Tuning an antibody against a Haloarcula cupin

The target is a cupin type-2 domain-containing protein from Haloarcula, possibly just one domain of it: MGYHHFAVDDIEPTPDRPSVQRSISDAAGLDNAAVNVYEVAPGDDIPLAYHYHDDQEELFYVLSGTLAVETPEGTYEVDENEVFVVEPDSPQRAHNPESATESVKTIVIGAPAVDDVHPYDPE

The starting binder is an antibody Fv: VH: QVQLLQSGAELVRPGSSVKISCKASGYGSTNARIHWVKQRPGQGLEWIGQINPYNDKTHYNGNFRDKATLTADKSSSTAYMHLSSLTSEDSAVYFCARRNLDSLQLRYWGQGTLVTVSA VL: DIQMTQSPASLSVSVGETVTITCRASENIYKYLIWYQQKQGKSPQLLVYAAKYLADGVPSRFSGSGSGTQYSLKINSLQSEDFGSYYCQHVLRPPPTFGAGTKLEIK

Backbone model:
Amino acid sequence: MGYHHFAVDDIEPTPDRPSVQRSISDAAGLDNAAVNVYEVAPGDDIPLAYHYHDDQEELFYVLSGTLAVETPEGTYEVDENEVFVVEPDSPQRAHNPESATESVKTIVIGAPAVDDVHPYDPE
Amino acid sequence: QVQLLQSGAELVRPGSSVKISCKASGYGSTNARIHWVKQRPGQGLEWIGQINPYNDKTHYNGNFRDKATLTADKSSSTAYMHLSSLTSEDSAVYFCARRNLDSLQLRYWGQGTLVTVSA
Amino acid sequence: DIQMTQSPASLSVSVGETVTITCRASENIYKYLIWYQQKQGKSPQLLVYAAKYLADGVPSRFSGSGSGTQYSLKINSLQSEDFGSYYCQHVLRPPPTFGAGTKLEIK
Repeated sequence: MGYHHFAVDDIEPTPDRPSVQRSISDAAGLDNAAVNVYEVAPGDDIPLAYHYHDDQEELFYVLSGTLAVETPEGTYEVDENEVFVVEPDSPQRAHNPESATESVKTIVIGAPAVDDVHPYDPE
Repeated sequence: QVQLLQSGAELVRPGSSVKISCKASGYGSTNARIHWVKQRPGQGLEWIGQINPYNDKTHYNGNFRDKATLTADKSSSTAYMHLSSLTSEDSAVYFCARRNLDSLQLRYWGQGTLVTVSA
Repeated sequence: DIQMTQSPASLSVSVGETVTITCRASENIYKYLIWYQQKQGKSPQLLVYAAKYLADGVPSRFSGSGSGTQYSLKINSLQSEDFGSYYCQHVLRPPPTFGAGTKLEIK
């Protein structure tokens, strides 16, 4: 049994990432889902470039800016207060285009919290 | 903080087997994929394989498919590597390693386990 | 399997020199390339990821570059703590193989 309350801005960024990730699930010691807040500058990706998961479902809820999501079926633009959901085995590249004028802030939830990511070659 | 603690050094005879453990602690450790790497004395790093404890799926380097068997105990956050039919070629330091969730680089490494195969 | 050819196998240099280590992949790995540093008797440590990004805490005298099949690690103004072994690894798909390594020794 446990309760956690903290400001996201007080969480130290996760090391060794191309975009700024602050992990709520790490800070709270949660095991069932990965819950992260990302700040994505123009030209940067979340979390890696084009990838897919074996078992993890991913949800992007955009807090500000417009997130671009490239998929084999086409590109989606996910605006503030919109959601993009990715099923397992579904390749995607979530990013903020170089042409953007502002950063994207988004919460990303992955469940289960499992290391099942694979790079995807779109060629 | 994430830590990987490996079992101690082993001195074993040719033809026998050995089982090495890697206990993970810290964020994400119950579902983190564990990678295993071999390093012979004075030699480079050789990727052996990986196991995902969430679903027990494994991938092996073909050179190790008949040598290594990877298992995991999710309840104890411990991964195991069983090495069979040992020869002097198997004398090496064996590392376990893992990555942060949703990353590809091996950020965290165990301290290594020395296996010496000696008549 | 993707093979990684790393060169040189060893290099004898003095403090203050500039060193370049190269890694060639047998096929395009799309910058899915990692560099590790290993000091004698220690575990490998992450140095560069995605071909060009420095791991947190790595000095700016290190730099990674490359694309396609050709990748390089450069150490400017080498310091005494930089001696040891360096390994590249591709992470495009299993098996994520390592290069044979480069041993960097004091001249």

Binder residues carry H: for the heavy chain or L: for the light chain, and target residues have no prefix. Numbering is sequential along each chain, without an antibody numbering scheme.

The site is mostly loops and rich in acidic residues. The heavy chain lies along P112 to V117 and reaches S25 and D26 on a helix. The light chain meets P119 and D121, and both chains hold the loop around D16 and R17.

Every structure and binding effect here is computed by a model, not measured. Each design is compared with the incumbent, the best one so far.

Is binding lost with H:S103T + L:Y32H? Prediction: yes, binding declines. H:S103, in CDR-H3, only grazes R17, L48 and V117, while L:Y32, in CDR-L1, rests on P119 and hydrogen-bonds to the Y50 backbone. The variant cannot be placed reliably on the target, so its contacts are unknown and neither swap can be singled out. The starting design remains the incumbent.

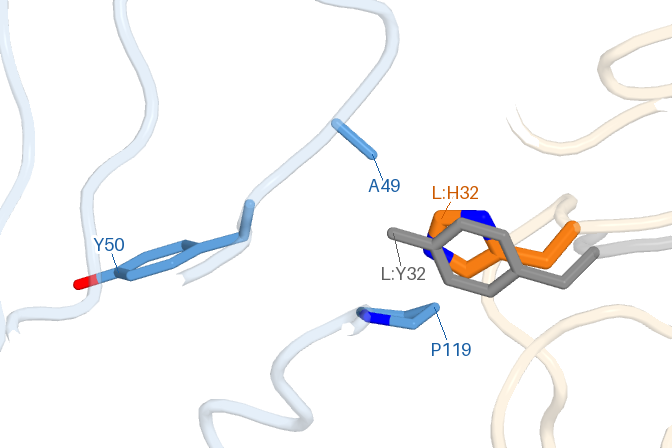
L:Y32H near target A49, Y50 and P119, with the old side chain in gray, the new one in orange and target residues in blue. The close-ups each come from a single predicted structure, whose polar contacts are dashed; the description keeps to bonds found in a majority of the models.

Would H:N31R + H:N100Y make the binder better? Prediction: probably, yes, and by a wide margin. In CDR-H1, arginine keeps the asparagine's packing on A113 and main-chain bond with D115, but its longer side chain hydrogen-bonds to the backbone of D31 instead of A113. In CDR-H3, an asparagine that hardly meets the target becomes a tyrosine that lies against T14 and hydrogen-bonds to D26. Extra reach plausibly helps at both positions, though the credit cannot be divided. Both swaps are kept.

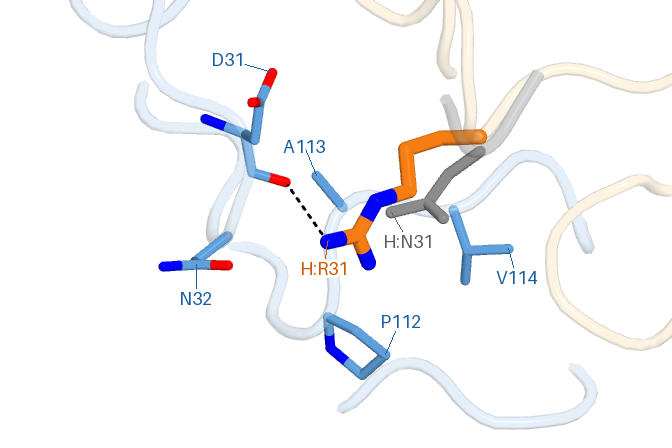
H:N31R beside target D31, N32 and P112 to V114.

Would the L:L92F variant be a stronger or a weaker candidate for binding the target? Prediction: weaker, it seems. The CDR-L3 leucine just brushes P119, whereas phenylalanine packs against P119 and D121. Elsewhere, H:R99 gains a salt bridge with D115 and L:Y49 loses a hydrogen bond to the D16 backbone. These contacts do not clearly explain the decline, and leucine stays.

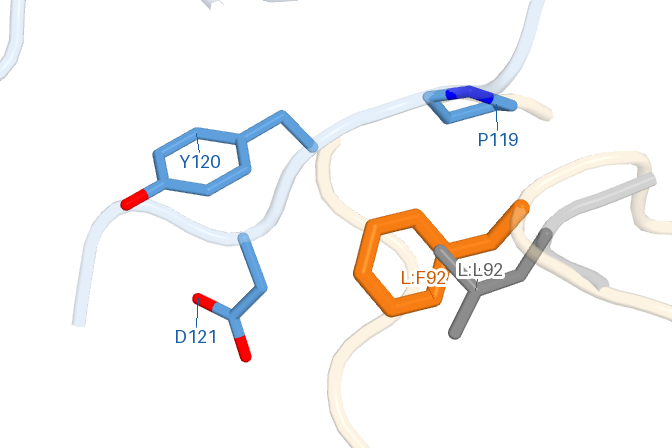
L:L92F next to target P119, Y120 and D121.

Is binding lost with H:Y27N? Prediction: yes, binding declines steeply. This CDR-H1 tyrosine covers S25 and D26 and hydrogen-bonds to S25. With asparagine, no trustworthy complex emerges. A short amide probably cannot replace the ring's surface and reach, so tyrosine stays.

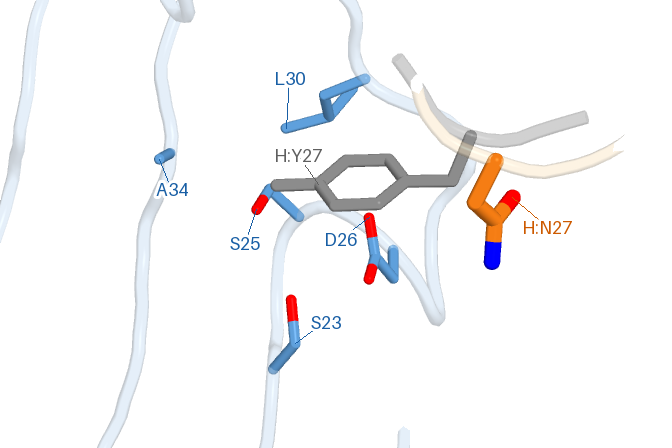
H:Y27N with target S23, S25, D26, L30 and A34.

Would H:N52L make the binder better? Prediction: probably, yes. The CDR-H2 asparagine hydrogen-bonds to the D115 backbone, and leucine trades that for packing on V114. Salt bridges also appear between H:K57 and D54 and between H:R99 and D115. A modest hydrophobic side chain seems a good partner for the valine, and this design becomes the incumbent.

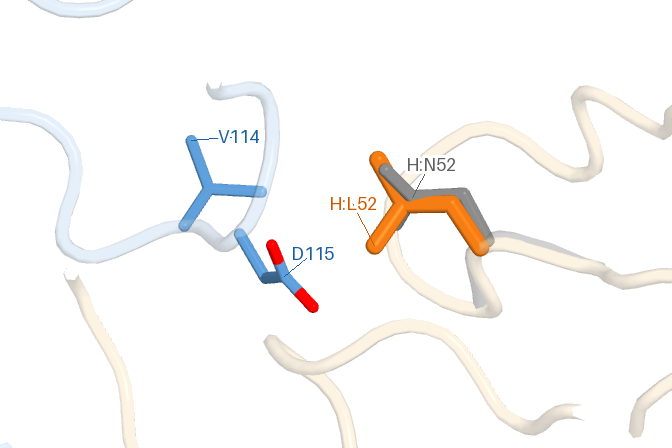
H:N52L beside target V114 and D115.

Would the H:Y54N + H:Q105N variant be a stronger or a weaker candidate? Prediction: weaker, it seems. H:Y54, in CDR-H2, spans P112 and V114, but asparagine reaches only V114. In CDR-H3, shortening H:Q105 removes its hydrogen bond to the D16 backbone. H:R31 also lets go of D31. Either shortened side chain could be responsible, and neither is kept.

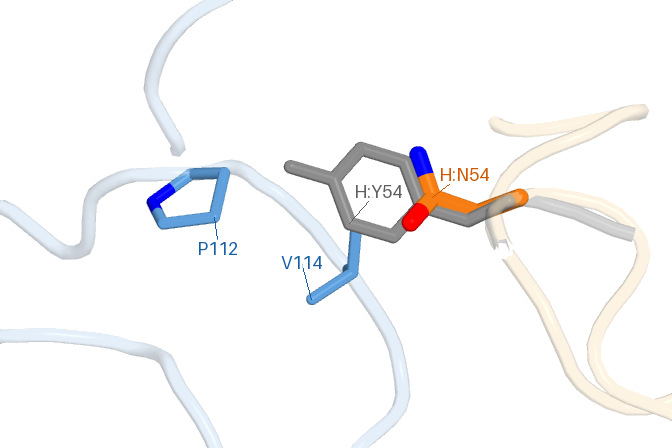
H:Y54N facing target P112 and V114.

Is binding lost with H:Y54I? Prediction: yes, binding declines. Isoleucine leaves P112 and scarcely meets V114, and the salt bridge from H:K57 to D54 disappears. Hydrophobicity alone appears insufficient here, and the tyrosine's long, flat ring likely matters. The incumbent stands.

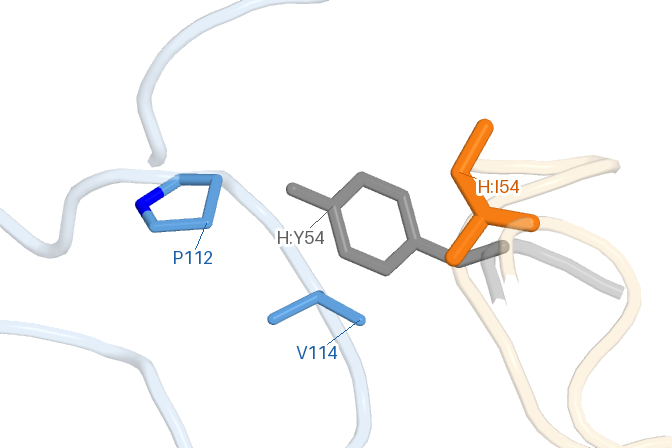
H:Y54I facing target P112 and V114.

Would H:R31K + L:Y30K make the binder better? Prediction: probably not; it looks worse. Lysine at H:31 still bonds to the D31 backbone, but lacks the bond to the A113 backbone that arginine makes in the incumbent. In CDR-L1, L:Y30 gives up packing on P122, and its replacement forms a salt bridge with D121. Exposed salt bridges often add little because water competes for both charges, which may be the case here. The pair is dropped, with the cause unresolved.

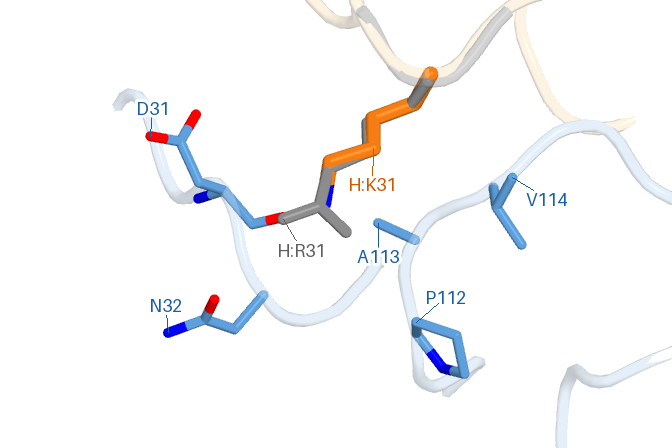
H:R31K beside target D31, N32 and P112 to V114.

Would the H:L101W variant be a stronger or a weaker candidate? Prediction: much weaker, it seems. The CDR-H3 leucine sits against D115. Tryptophan spreads over A113 to D115, and its backbone bonds to R17. However, H:Y27 loses its hydrogen bond to S25, H:R33 its salt bridge with D115, and H:Y54 its packing on P112. The bulky ring may be pushing neighboring loops out of place. Leucine is retained.

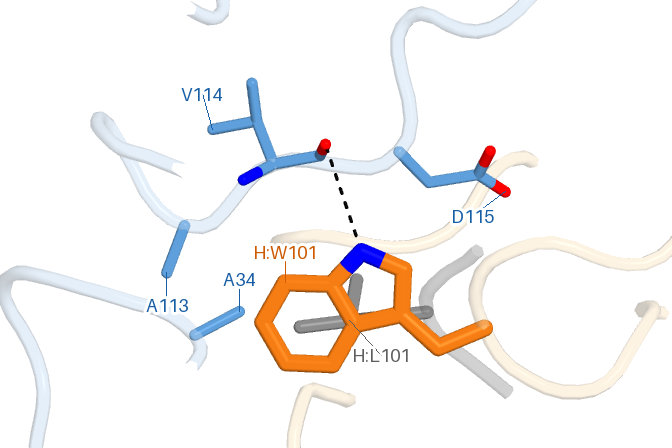
H:L101W among target A34, A113, V114 and D115.

Is binding lost with H:R31V + H:R33Y? Prediction: no, it's preserved at about the same level. In these CDR-H1 swaps, valine exchanges side-chain hydrogen bonds for packing on A113 and V114. Tyrosine still leans on D115 but gives up the salt bridge and the bonds to the D115 and V117 backbone. Both positions keep their own main-chain bonds to D115, which may explain the tolerance, although opposing effects could also cancel. The incumbent is unchanged.

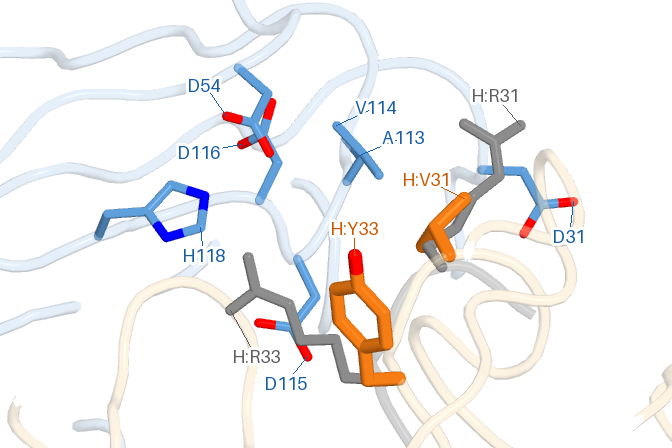
H:R31V + H:R33Y with target D31, D54, A113 to D116 and H118.

Would H:R33N + L:Y32I make the binder better? Prediction: probably, yes. Asparagine gives up arginine's salt bridge with D115 and its contacts with D116 and V117, but hydrogen-bonds to both the side chain and backbone of D115. Isoleucine stays on P119 without tyrosine's bond to Y50. H:R31 gains a bond to N32, while packing on P112 and P47 is lost. A compact amide may fit D115 more neatly, but neither swap is tested alone. Both enter the incumbent.

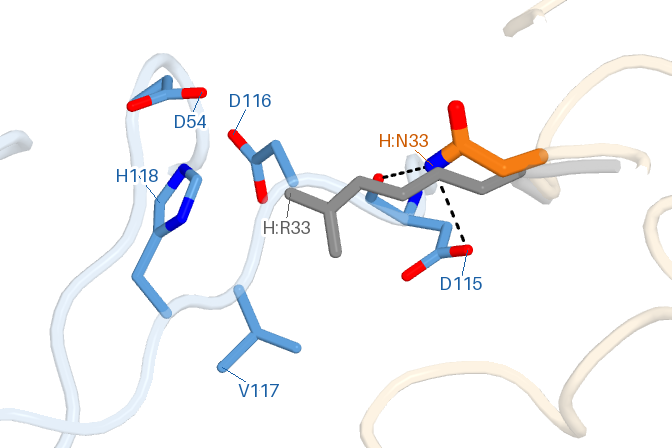
H:R33N near target D54 and D115 to H118.

Would L:L92F be a stronger or a weaker candidate on this new background? Prediction: neither; it seems equivalent. Phenylalanine again turns a glancing contact into packing on P119 and D121. The earlier penalty is absent, but the added surface brings no clear benefit, so leucine stays.

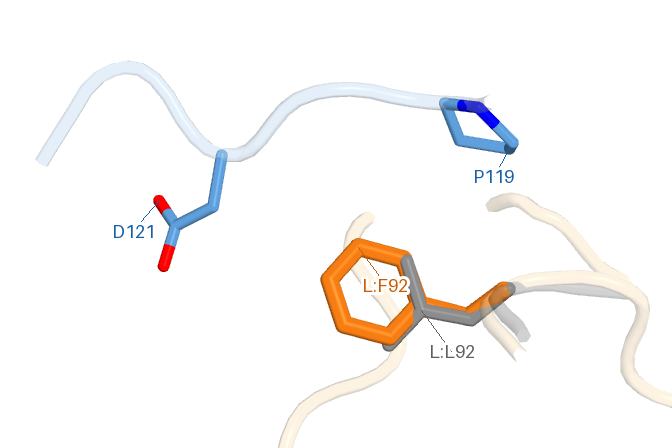
L:L92F next to target P119 and D121.

Is binding lost with H:Y100R? Prediction: yes, binding declines. Arginine keeps contact with T14 and adds P15, but loses the hydrogen bond to D26 and brings a positive charge close to R17. The missing bond and the repulsion are both plausible costs, even on a target this acidic. Tyrosine remains.

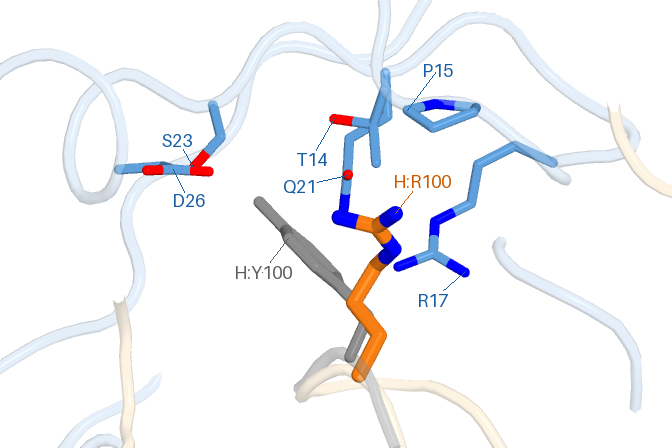
H:Y100R among target T14, P15, R17, Q21, S23 and D26.

Would L:Y30L make the binder better? Prediction: probably, yes. In the incumbent, this tyrosine both packs on D121 and hydrogen-bonds to it, while leucine keeps only the packing. The bond is apparently dispensable, though the contacts do not show why leucine does better. The swap is kept.

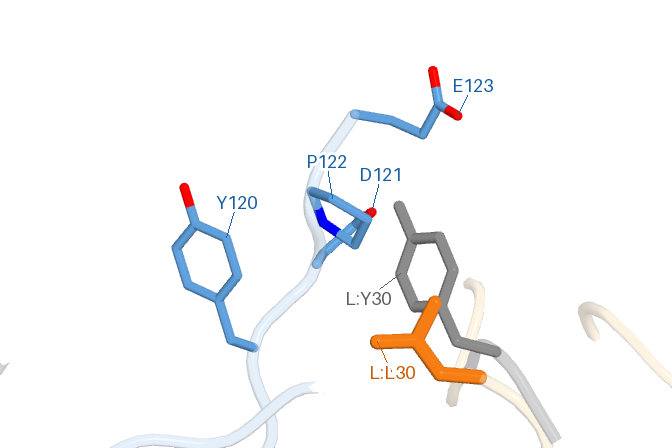
L:Y30L beside target Y120 to E123.

Would the H:L52F variant be a stronger or a weaker candidate? Prediction: weaker, it seems. Phenylalanine extends the packing from V114 onto D115, while H:R31 loses its bond to the A113 backbone. The ring may crowd a spot that leucine fills adequately, so it is dropped.

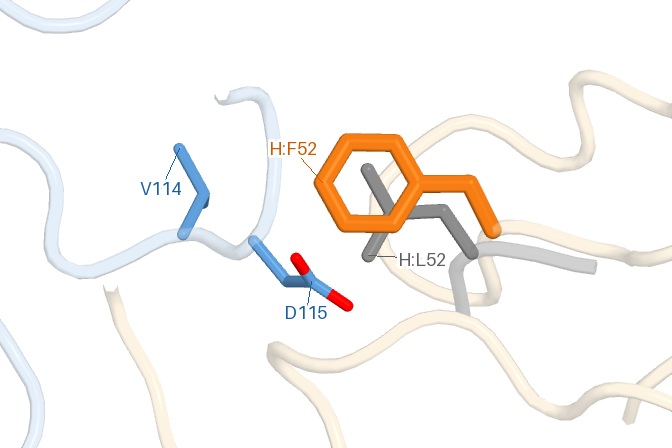
H:L52F beside target V114 and D115.

The best design carries H:N31R + H:R33N + H:N52L + H:N100Y + L:Y30L + L:Y32I. It is predicted to bind far better than the start, with a confidently modelled interface: VH: QVQLLQSGAELVRPGSSVKISCKASGYGSTRANIHWVKQRPGQGLEWIGQILPYNDKTHYNGNFRDKATLTADKSSSTAYMHLSSLTSEDSAVYFCARRYLDSLQLRYWGQGTLVTVSA VL: DIQMTQSPASLSVSVGETVTITCRASENILKILIWYQQKQGKSPQLLVYAAKYLADGVPSRFSGSGSGTQYSLKINSLQSEDFGSYYCQHVLRPPPTFGAGTKLEIK

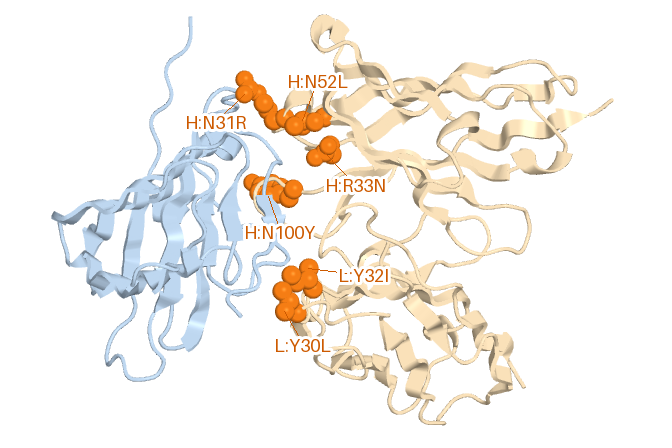
The final complex, with the target in pale blue, the binder in pale orange and side chains that differ from the start as orange spheres.

The predictions favor a binder built around D115, held by main-chain bonds from H:31 and H:33, an asparagine side chain at H:33, a salt bridge from H:R99 and leucine packing from H:101. They favor tyrosines at H:27 against S25 and D26, at H:100 between T14 and D26, and at H:54 over P112 and V114. Medium-sized aliphatic side chains suit H:52 against V114 and L:30 against D121. Arginine at H:31 and isoleucine at L:32, on P119, also fit, though each arrived with another swap. The D16 and R17 loop stays held by H:D102, H:Q105, H:R107 and L:Y49, none of them tested alone.

The predictions argue against shrinking H:Y27 or H:Y54, putting large rings at H:52 or H:101, and placing a positive charge at H:100 beside R17. Extra bulk at L:92 brings no predicted gain. Overall, they favor side chains sized to their spot over simply adding surface or charge.